The target is the head-tail adaptor protein from Pandoraea: MEAIVSPAQQRVIDASITGLRSPSDRAVARGWPRAKQVAEFICRQKALAAFDGKLKGVDRVFLGTDDPNSLSLIRSDKLVGTGQARYDGGWRTFSFECLMDPKTAKVTKFLIAMQAVPSV

The starting antibody Fv, with each chain numbered sequentially: VH: EVQLVESGAEVKKPGSSVKVSCMASGGGILFVVNSWVRQAPGQGLEWMGGIFPFWDDENYAQKFQGRVTITADASTSTVYMELSSLRSEDTAVYYCARSPIKNYGWFPPQKLDVWGQGTTVTVSS VL: QSALTQPASLSGSPGQSITISCSGSSSDIGSISAVSWYQQHPGKAPKLIIYDNNKRPSGVSDRLSGSKSGTTASLTISGLQAEDEADYYCSSGGPFVGVVFGGGTKLTVL

Computed backbone of the complex, before any changes:
Amino acid sequence: MEAIVSPAQQRVIDASITGLRSPSDRAVARGWPRAKQVAEFICRQKALAAFDGKLKGVDRVFLGTDDPNSLSLIRSDKLVGTGQARYDGGWRTFSFECLMDPKTAKVTKFLIAMQAVPSV
Amino acid sequence: EVQLVESGAEVKKPGSSVKVSCMASGGGILFVVNSWVRQAPGQGLEWMGGIFPFWDDENYAQKFQGRVTITADASTSTVYMELSSLRSEDTAVYYCARSPIKNYGWFPPQKLDVWGQGTTVTVSS
Amino acid sequence: QSALTQPASLSGSPGQSITISCSGSSSDIGSISAVSWYQQHPGKAPKLIIYDNNKRPSGVSDRLSGSKSGTTASLTISGLQAEDEADYYCSSGGPFVGVVFGGGTKLTVL
């Protein structure tokens, strides 16, 4: 069973896809699972700020990994998963919860927990 | 199926620049890592750098830092590699290659599953 | 200069199995890095034959297999055929180093 996005969330996703310049790129984004569309077009916009005061020099935050189970959309109001952040010391794996208001498609809270850095 | 079509062979003088193009046919370039790899005559493969256009994120091999620029035009599905201050040692075949992101995350590109035909660049006086 | 070490050449007879090694540092080939292998015939672009250490792309013969142990990756070709005569490259990469290739192995089938 695929998770269901709200009408407001669907409108944000559709607008974001329409803004892509190439028909081929639009087709790719349209084919993503719902959880990935929510991650990229709704939740990611708030992810960078969640690292303020927690990790220095974060300039990229990726929600999800190459594991297909790394993102889970729970109804229309919560996306949970793991991701990776690029920062001054390299890459840091983290877990997160992205809480949303289904009526507005806005992120109401973005919570992170950083995982241990693997020893080199 | 995506095919990568590169621009034609070039003959250049030392000190000049070259810009090679790579057009993706049958697919886009926005959500894949687009890499450039070169091979001098009789030599091995050498990764030069890559770009993930969705994030405007570029990485370059240290050897080429400051001489190579990789850019993308998503509207034409074309990636470019420009190498400046050419020397005879830059004579090589230049390949574009891509690493599609099939899962939910990004990086690094550890498989290059689609390759262009190669562009021969000859640097001679 | 390659950070990944391969033998420069190997040879084998039709029907034999051969193994090409690829060795590097822990940062290049360690437990978190994935290894790929490429086959290149003369005048042709490289072709991906192994990714994620041991996975084959669609259309690649099951005579080709890959493995990784510690800082050494291996490509094994069983039942050698004339078409296996080519250059073979390993590659590895991580967030801090980009993509690196081995120096290549010329395989001759006698």

Every structure and outcome here is a model's prediction, and none comes from an experiment.

What does heavy Gly28Leu do? This CDR-H1 glycine grazes Ser24 and Asp25 on a target helix.

Result: The mutant is far less likely to bind, by the model, and has no reliable pose. Leucine may crowd the helix or strain the loop. The starting design remains the reference.

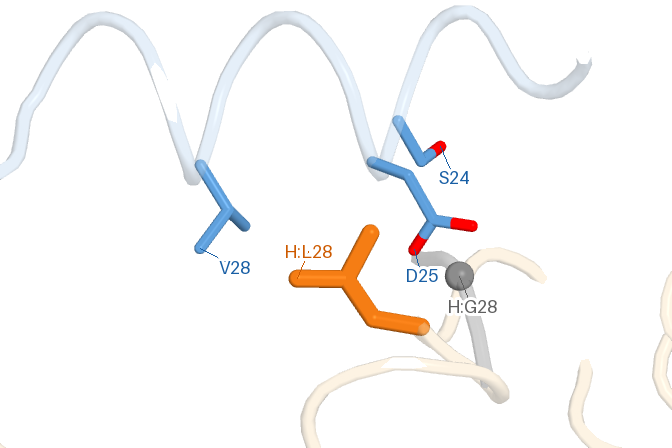
Heavy Gly28Leu beside target Ser24, Asp25 and Val28, with the old side chain gray, the new one orange and the target's residues blue. Here and below, any dashes link polar atoms that lie close in one sampled model; the description keeps to bonds found in a majority of the models.

How do heavy Asn103Arg and Tyr104Pro fare together in CDR-H3? Asn103 brushes target Lys36, Thr65 and Asp66. Tyr104 rests on Pro33 and Pro68 and shares a backbone hydrogen bond with Thr65.

Result: Predicted binding hardly moves, and the reference stays. Arg103 forms no salt bridge with target Asp66, while Pro104 settles against Gly64, Thr65 and Gln84, perhaps trading one foothold for another.

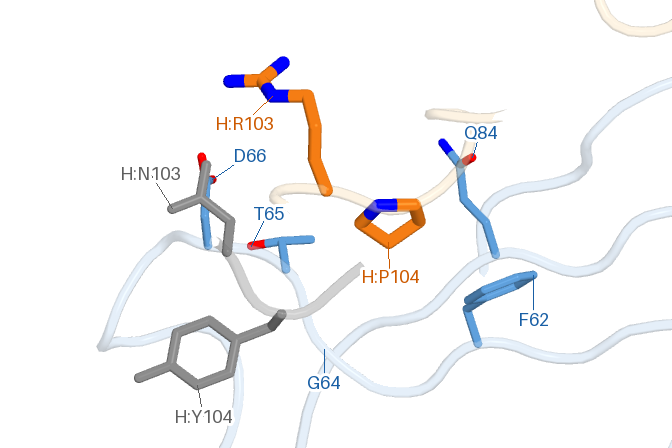
Heavy Asn103Arg and Tyr104Pro near target Gly64, Thr65, Asp66 and Gln84, with the old binder overlaid on the new pose.

What about heavy Phe107Thr? This CDR-H3 ring only skims target Gln84.

Result: The modelled interface improves, making this mutant the reference. Thr107 lies against target Asp66, heavy Lys111 forms a salt bridge with that aspartate, and heavy Ile101 reaches Val28. A small polar residue probably suits this acidic spot, although light Asp52 also ends up nearby.

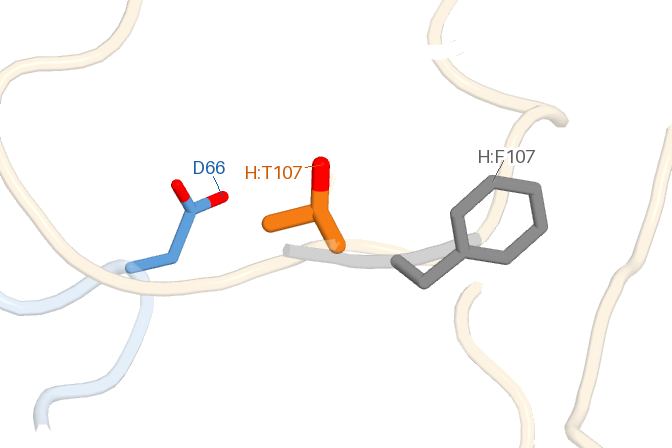
Heavy Phe107Thr with target Asp66.

What happens with heavy Phe31Asn plus Tyr104Trp? Phe31, in CDR-H1, nestles among target Leu20, Asp25, Val28 and Trp32, while Tyr104 leans on Pro68.

Result: The pair is predicted to impair binding severely and is dropped. With no trustworthy pose, lost hydrophobic contact at 31 and extra bulk at 104 are both suspects.

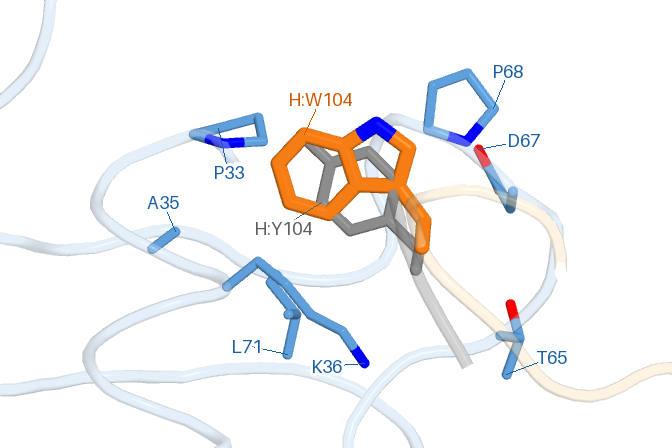
Heavy Tyr104Trp with target Pro33, Lys36, Thr65, Asp67 and Pro68.

How does the model take heavy Trp55Tyr with Lys102Ser? Trp55, in CDR-H2, covers target Arg44, Arg60 and Phe62, with a backbone hydrogen bond to Arg60. Lys102, in CDR-H3, forms a salt bridge with Asp66.

Result: This mutant is expected to be a stronger binder and becomes the reference. Tyr55 keeps the packing and adds a hydrogen bond to target Glu40. Ser102 gives up the salt bridge, while heavy Gly105 gains a backbone hydrogen bond to Lys36. The tyrosine hydroxyl plausibly helps, but neither change is tested alone.

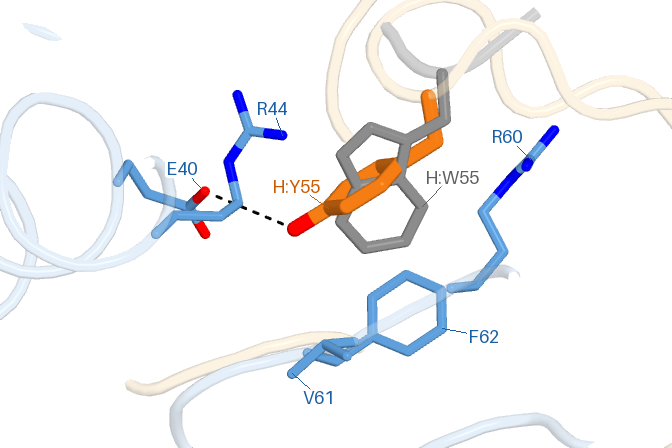
Heavy Trp55Tyr among target Glu40, Arg44, Arg60 and Phe62.

What comes of heavy Ile29Val and Trp106Pro? Ile29, in CDR-H1, has a backbone hydrogen bond to target Asp25, and Trp106, in CDR-H3, sits on Phe62.

Result: Binding is predicted to improve, so both changes join the reference. Val29 only grazes target Asp25, Pro106 still meets Phe62, and the bond to Lys36 passes from heavy Gly105 to Tyr104. Proline may stiffen the loop usefully, though the credit cannot be divided.

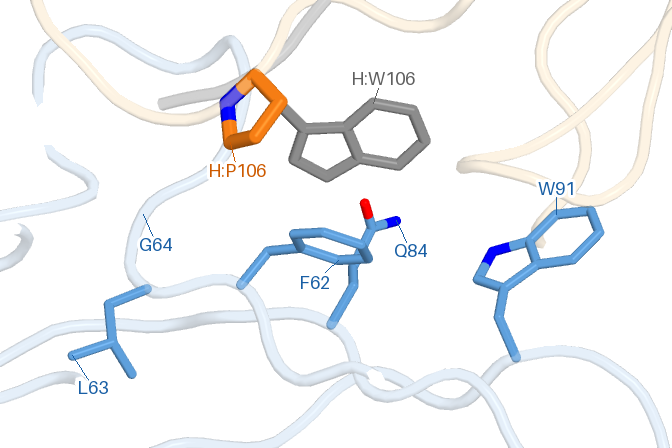
Heavy Trp106Pro near target Phe62, Gln84 and Trp91.

And heavy Phe54Tyr with Tyr104Pro? Phe54, in CDR-H2, lies against target Arg44. Tyr104 has its backbone bond to Lys36 and contacts Asp67 and Pro68.

Result: The modelled interface deteriorates, and neither change is kept. Tyr54 hydrogen-bonds to target Arg44, but Pro104 merely rests on Lys36, and heavy Asn103 leaves Pro33. Those losses may outweigh the gain, although Pro104 was tolerated earlier in a different loop sequence.

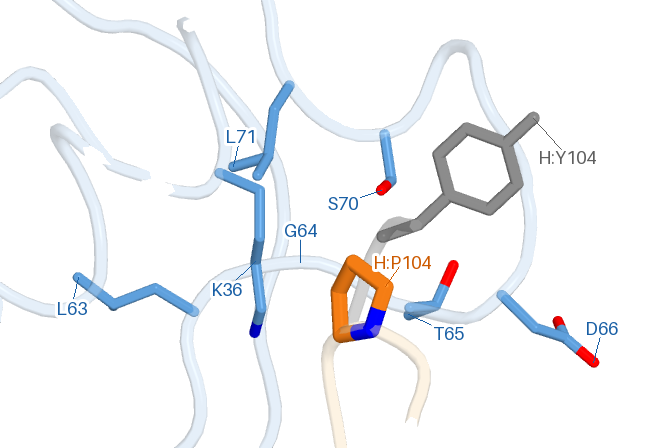
Heavy Tyr104Pro with target Lys36, Gly64, Thr65 and Asp66.

What does light Pro95Gly do? This CDR-L3 proline presses on target Phe62, Gln84 and Trp91.

Result: By the model, the mutant is more likely to bind, and it takes over as the reference. Gly95 only brushes target Gln84 and Trp91, and light Phe96 stops packing against Arg86. The contacts do not explain the gain; a more flexible backbone might.

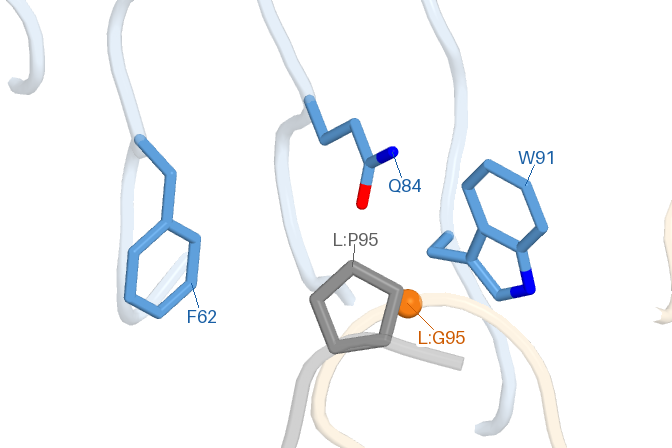
Light Pro95Gly beside target Phe62, Gln84 and Trp91.

How do heavy Leu30Pro and light Gly95Pro work out? Leu30, in CDR-H1, leans on target Asp25, and Gly95 skims Gln84 and Trp91.

Result: A much weaker binder is expected, so the reference holds. Pro30 still meets target Asp25, and Pro95 rests on Trp91, so contacts explain little. Undoing the glycine probably costs something, and a proline in CDR-H1 may add strain.

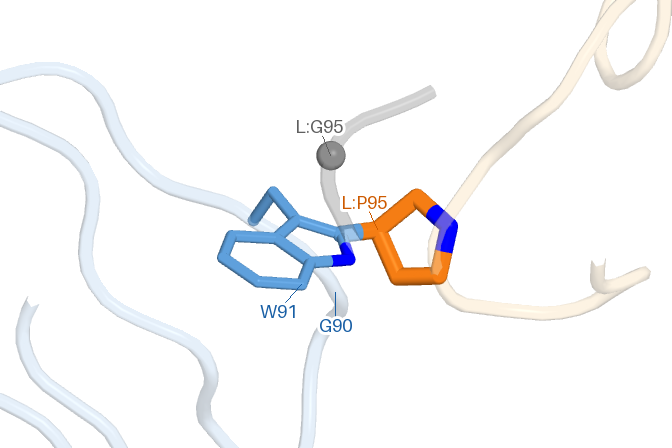
Light Gly95Pro near target Gly90 and Trp91, with the old binder overlaid on the new pose.

What about heavy Phe31Asn by itself? The ring now contacts target Asp25, Val28, Ala29 and Trp32.

Result: The modelled interface deteriorates sharply, and Phe31 stays. Asn31 scarcely reaches target Val28 and Trp32, and heavy Tyr104 loses its bond to Lys36. A small polar amide seems a poor cover for this largely hydrophobic patch, which could also account for the earlier mutant carrying it.

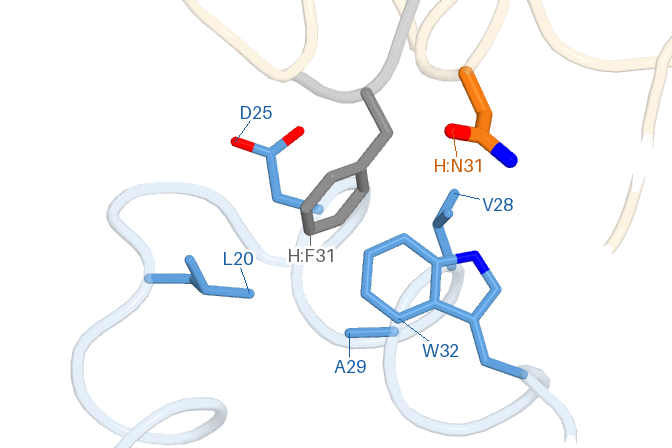
Heavy Phe31Asn among target Asp25, Val28, Ala29 and Trp32.

What follows from heavy Gly105Val? This CDR-H3 glycine hydrogen-bonds to target Thr65, backbone to backbone.

Result: Valine is predicted to impair binding greatly and is discarded. The Thr65 bond disappears, as do heavy Tyr104's bond to target Lys36 and heavy Pro106's contact with Phe62. A branched side chain probably prevents the loop from lying close to the target.

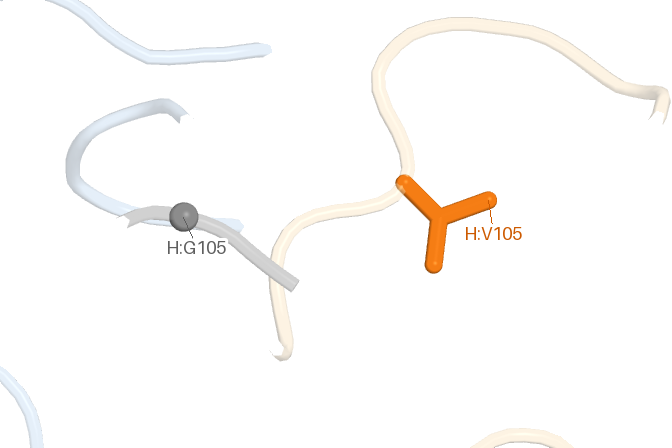
Heavy Gly105Val, with the old binder overlaid on the new pose and no target residue near enough to draw.

How does light Asp52Glu fare? This CDR-L2 aspartate sits near target Asp66, another negative charge.

Result: The mutant is about as likely to bind, by the model, and Asp52 stays. Glutamate is longer but still negative and still close, so any repulsion presumably persists.

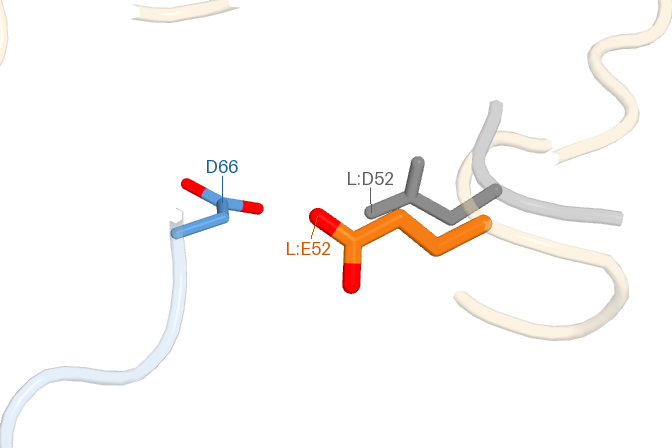
Light Asp52Glu with target Asp66.

What happens with heavy Phe52Val and light Gly94Val? Phe52, in CDR-H2, meets target Phe62, while Gly94, in CDR-L3, grazes Trp91.

Result: This is expected to be a weaker binder, and the reference stands. Neither valine keeps a steady contact, and light Phe96 and Val97 lose their hold on target Arg86. The missing ring, a displaced CDR-L3 or both could be responsible.

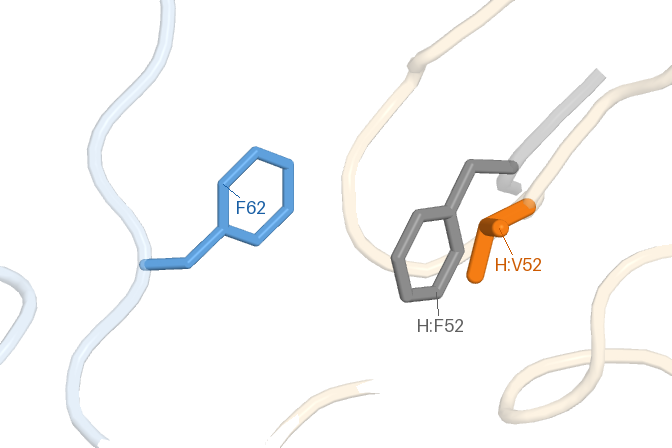
Heavy Phe52Val with target Phe62.

What do heavy Gly28Ser and Tyr104Phe bring? Gly28 brushes target Ser24 and Asp25. Tyr104 bonds through its backbone to Lys36 and contacts Asp67 and Pro68.

Result: Predicted binding is essentially unchanged, as is the reference. Ser28 hydrogen-bonds to target Asp25, and Phe104 keeps Lys36 and Pro68 but loses Asp67. Position 28 seems to tolerate a small side chain, and the hydroxyl at 104 looks dispensable, unless the two effects cancel.

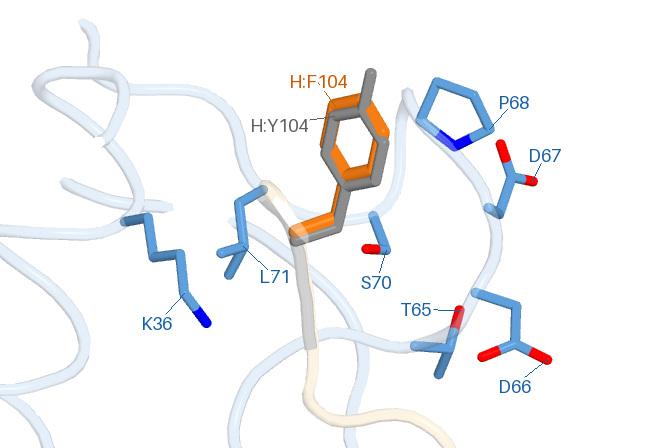
Heavy Tyr104Phe near target Lys36, Asp67 and Pro68.

The best design overall carries heavy Ile29Val, Trp55Tyr, Lys102Ser, Trp106Pro and Phe107Thr, plus light Pro95Gly. It has a confidently modelled interface and is expected to be a far stronger binder than the start.

Its sequence: VH: EVQLVESGAEVKKPGSSVKVSCMASGGGVLFVVNSWVRQAPGQGLEWMGGIFPFYDDENYAQKFQGRVTITADASTSTVYMELSSLRSEDTAVYYCARSPISNYGPTPPQKLDVWGQGTTVTVSS VL: QSALTQPASLSGSPGQSITISCSGSSSDIGSISAVSWYQQHPGKAPKLIIYDNNKRPSGVSDRLSGSKSGTTASLTISGLQAEDEADYYCSSGGGFVGVVFGGGTKLTVL

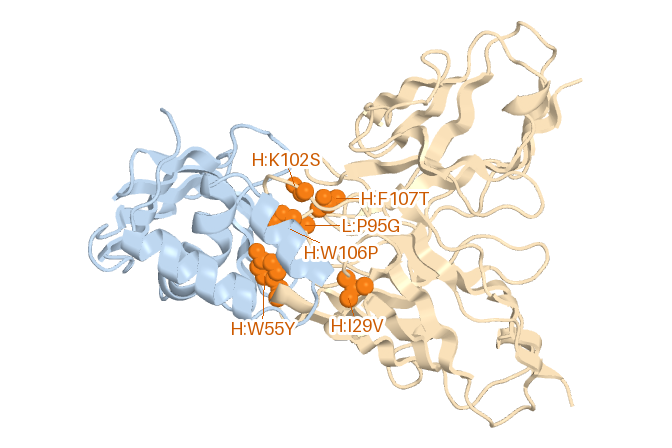
The final complex, target pale blue and binder pale orange, with side chains that differ from the start as orange spheres.

Against this target, the predictions favor an aromatic ring at heavy 31 to cover target Val28, Ala29 and Trp32. In CDR-H2, the favored design has heavy Phe52, Phe54 and Tyr55 spread across target Phe62, Arg44 and Glu40, with heavy Asp57 forming salt bridges to Arg60 and Arg86. Light Phe96 and Val97 also hold target Arg86.

Elsewhere, the predictions lean toward small residues and backbone contacts: glycine at heavy 105 against target Thr65, threonine at heavy 107, and glycine at light 95. Heavy 106 can be proline, and heavy 104 accepts tyrosine or phenylalanine while its backbone bonds to target Lys36. They argue against leucine at heavy 28, asparagine at heavy 31 and valine at heavy 105, and, less certainly, against proline at heavy 30.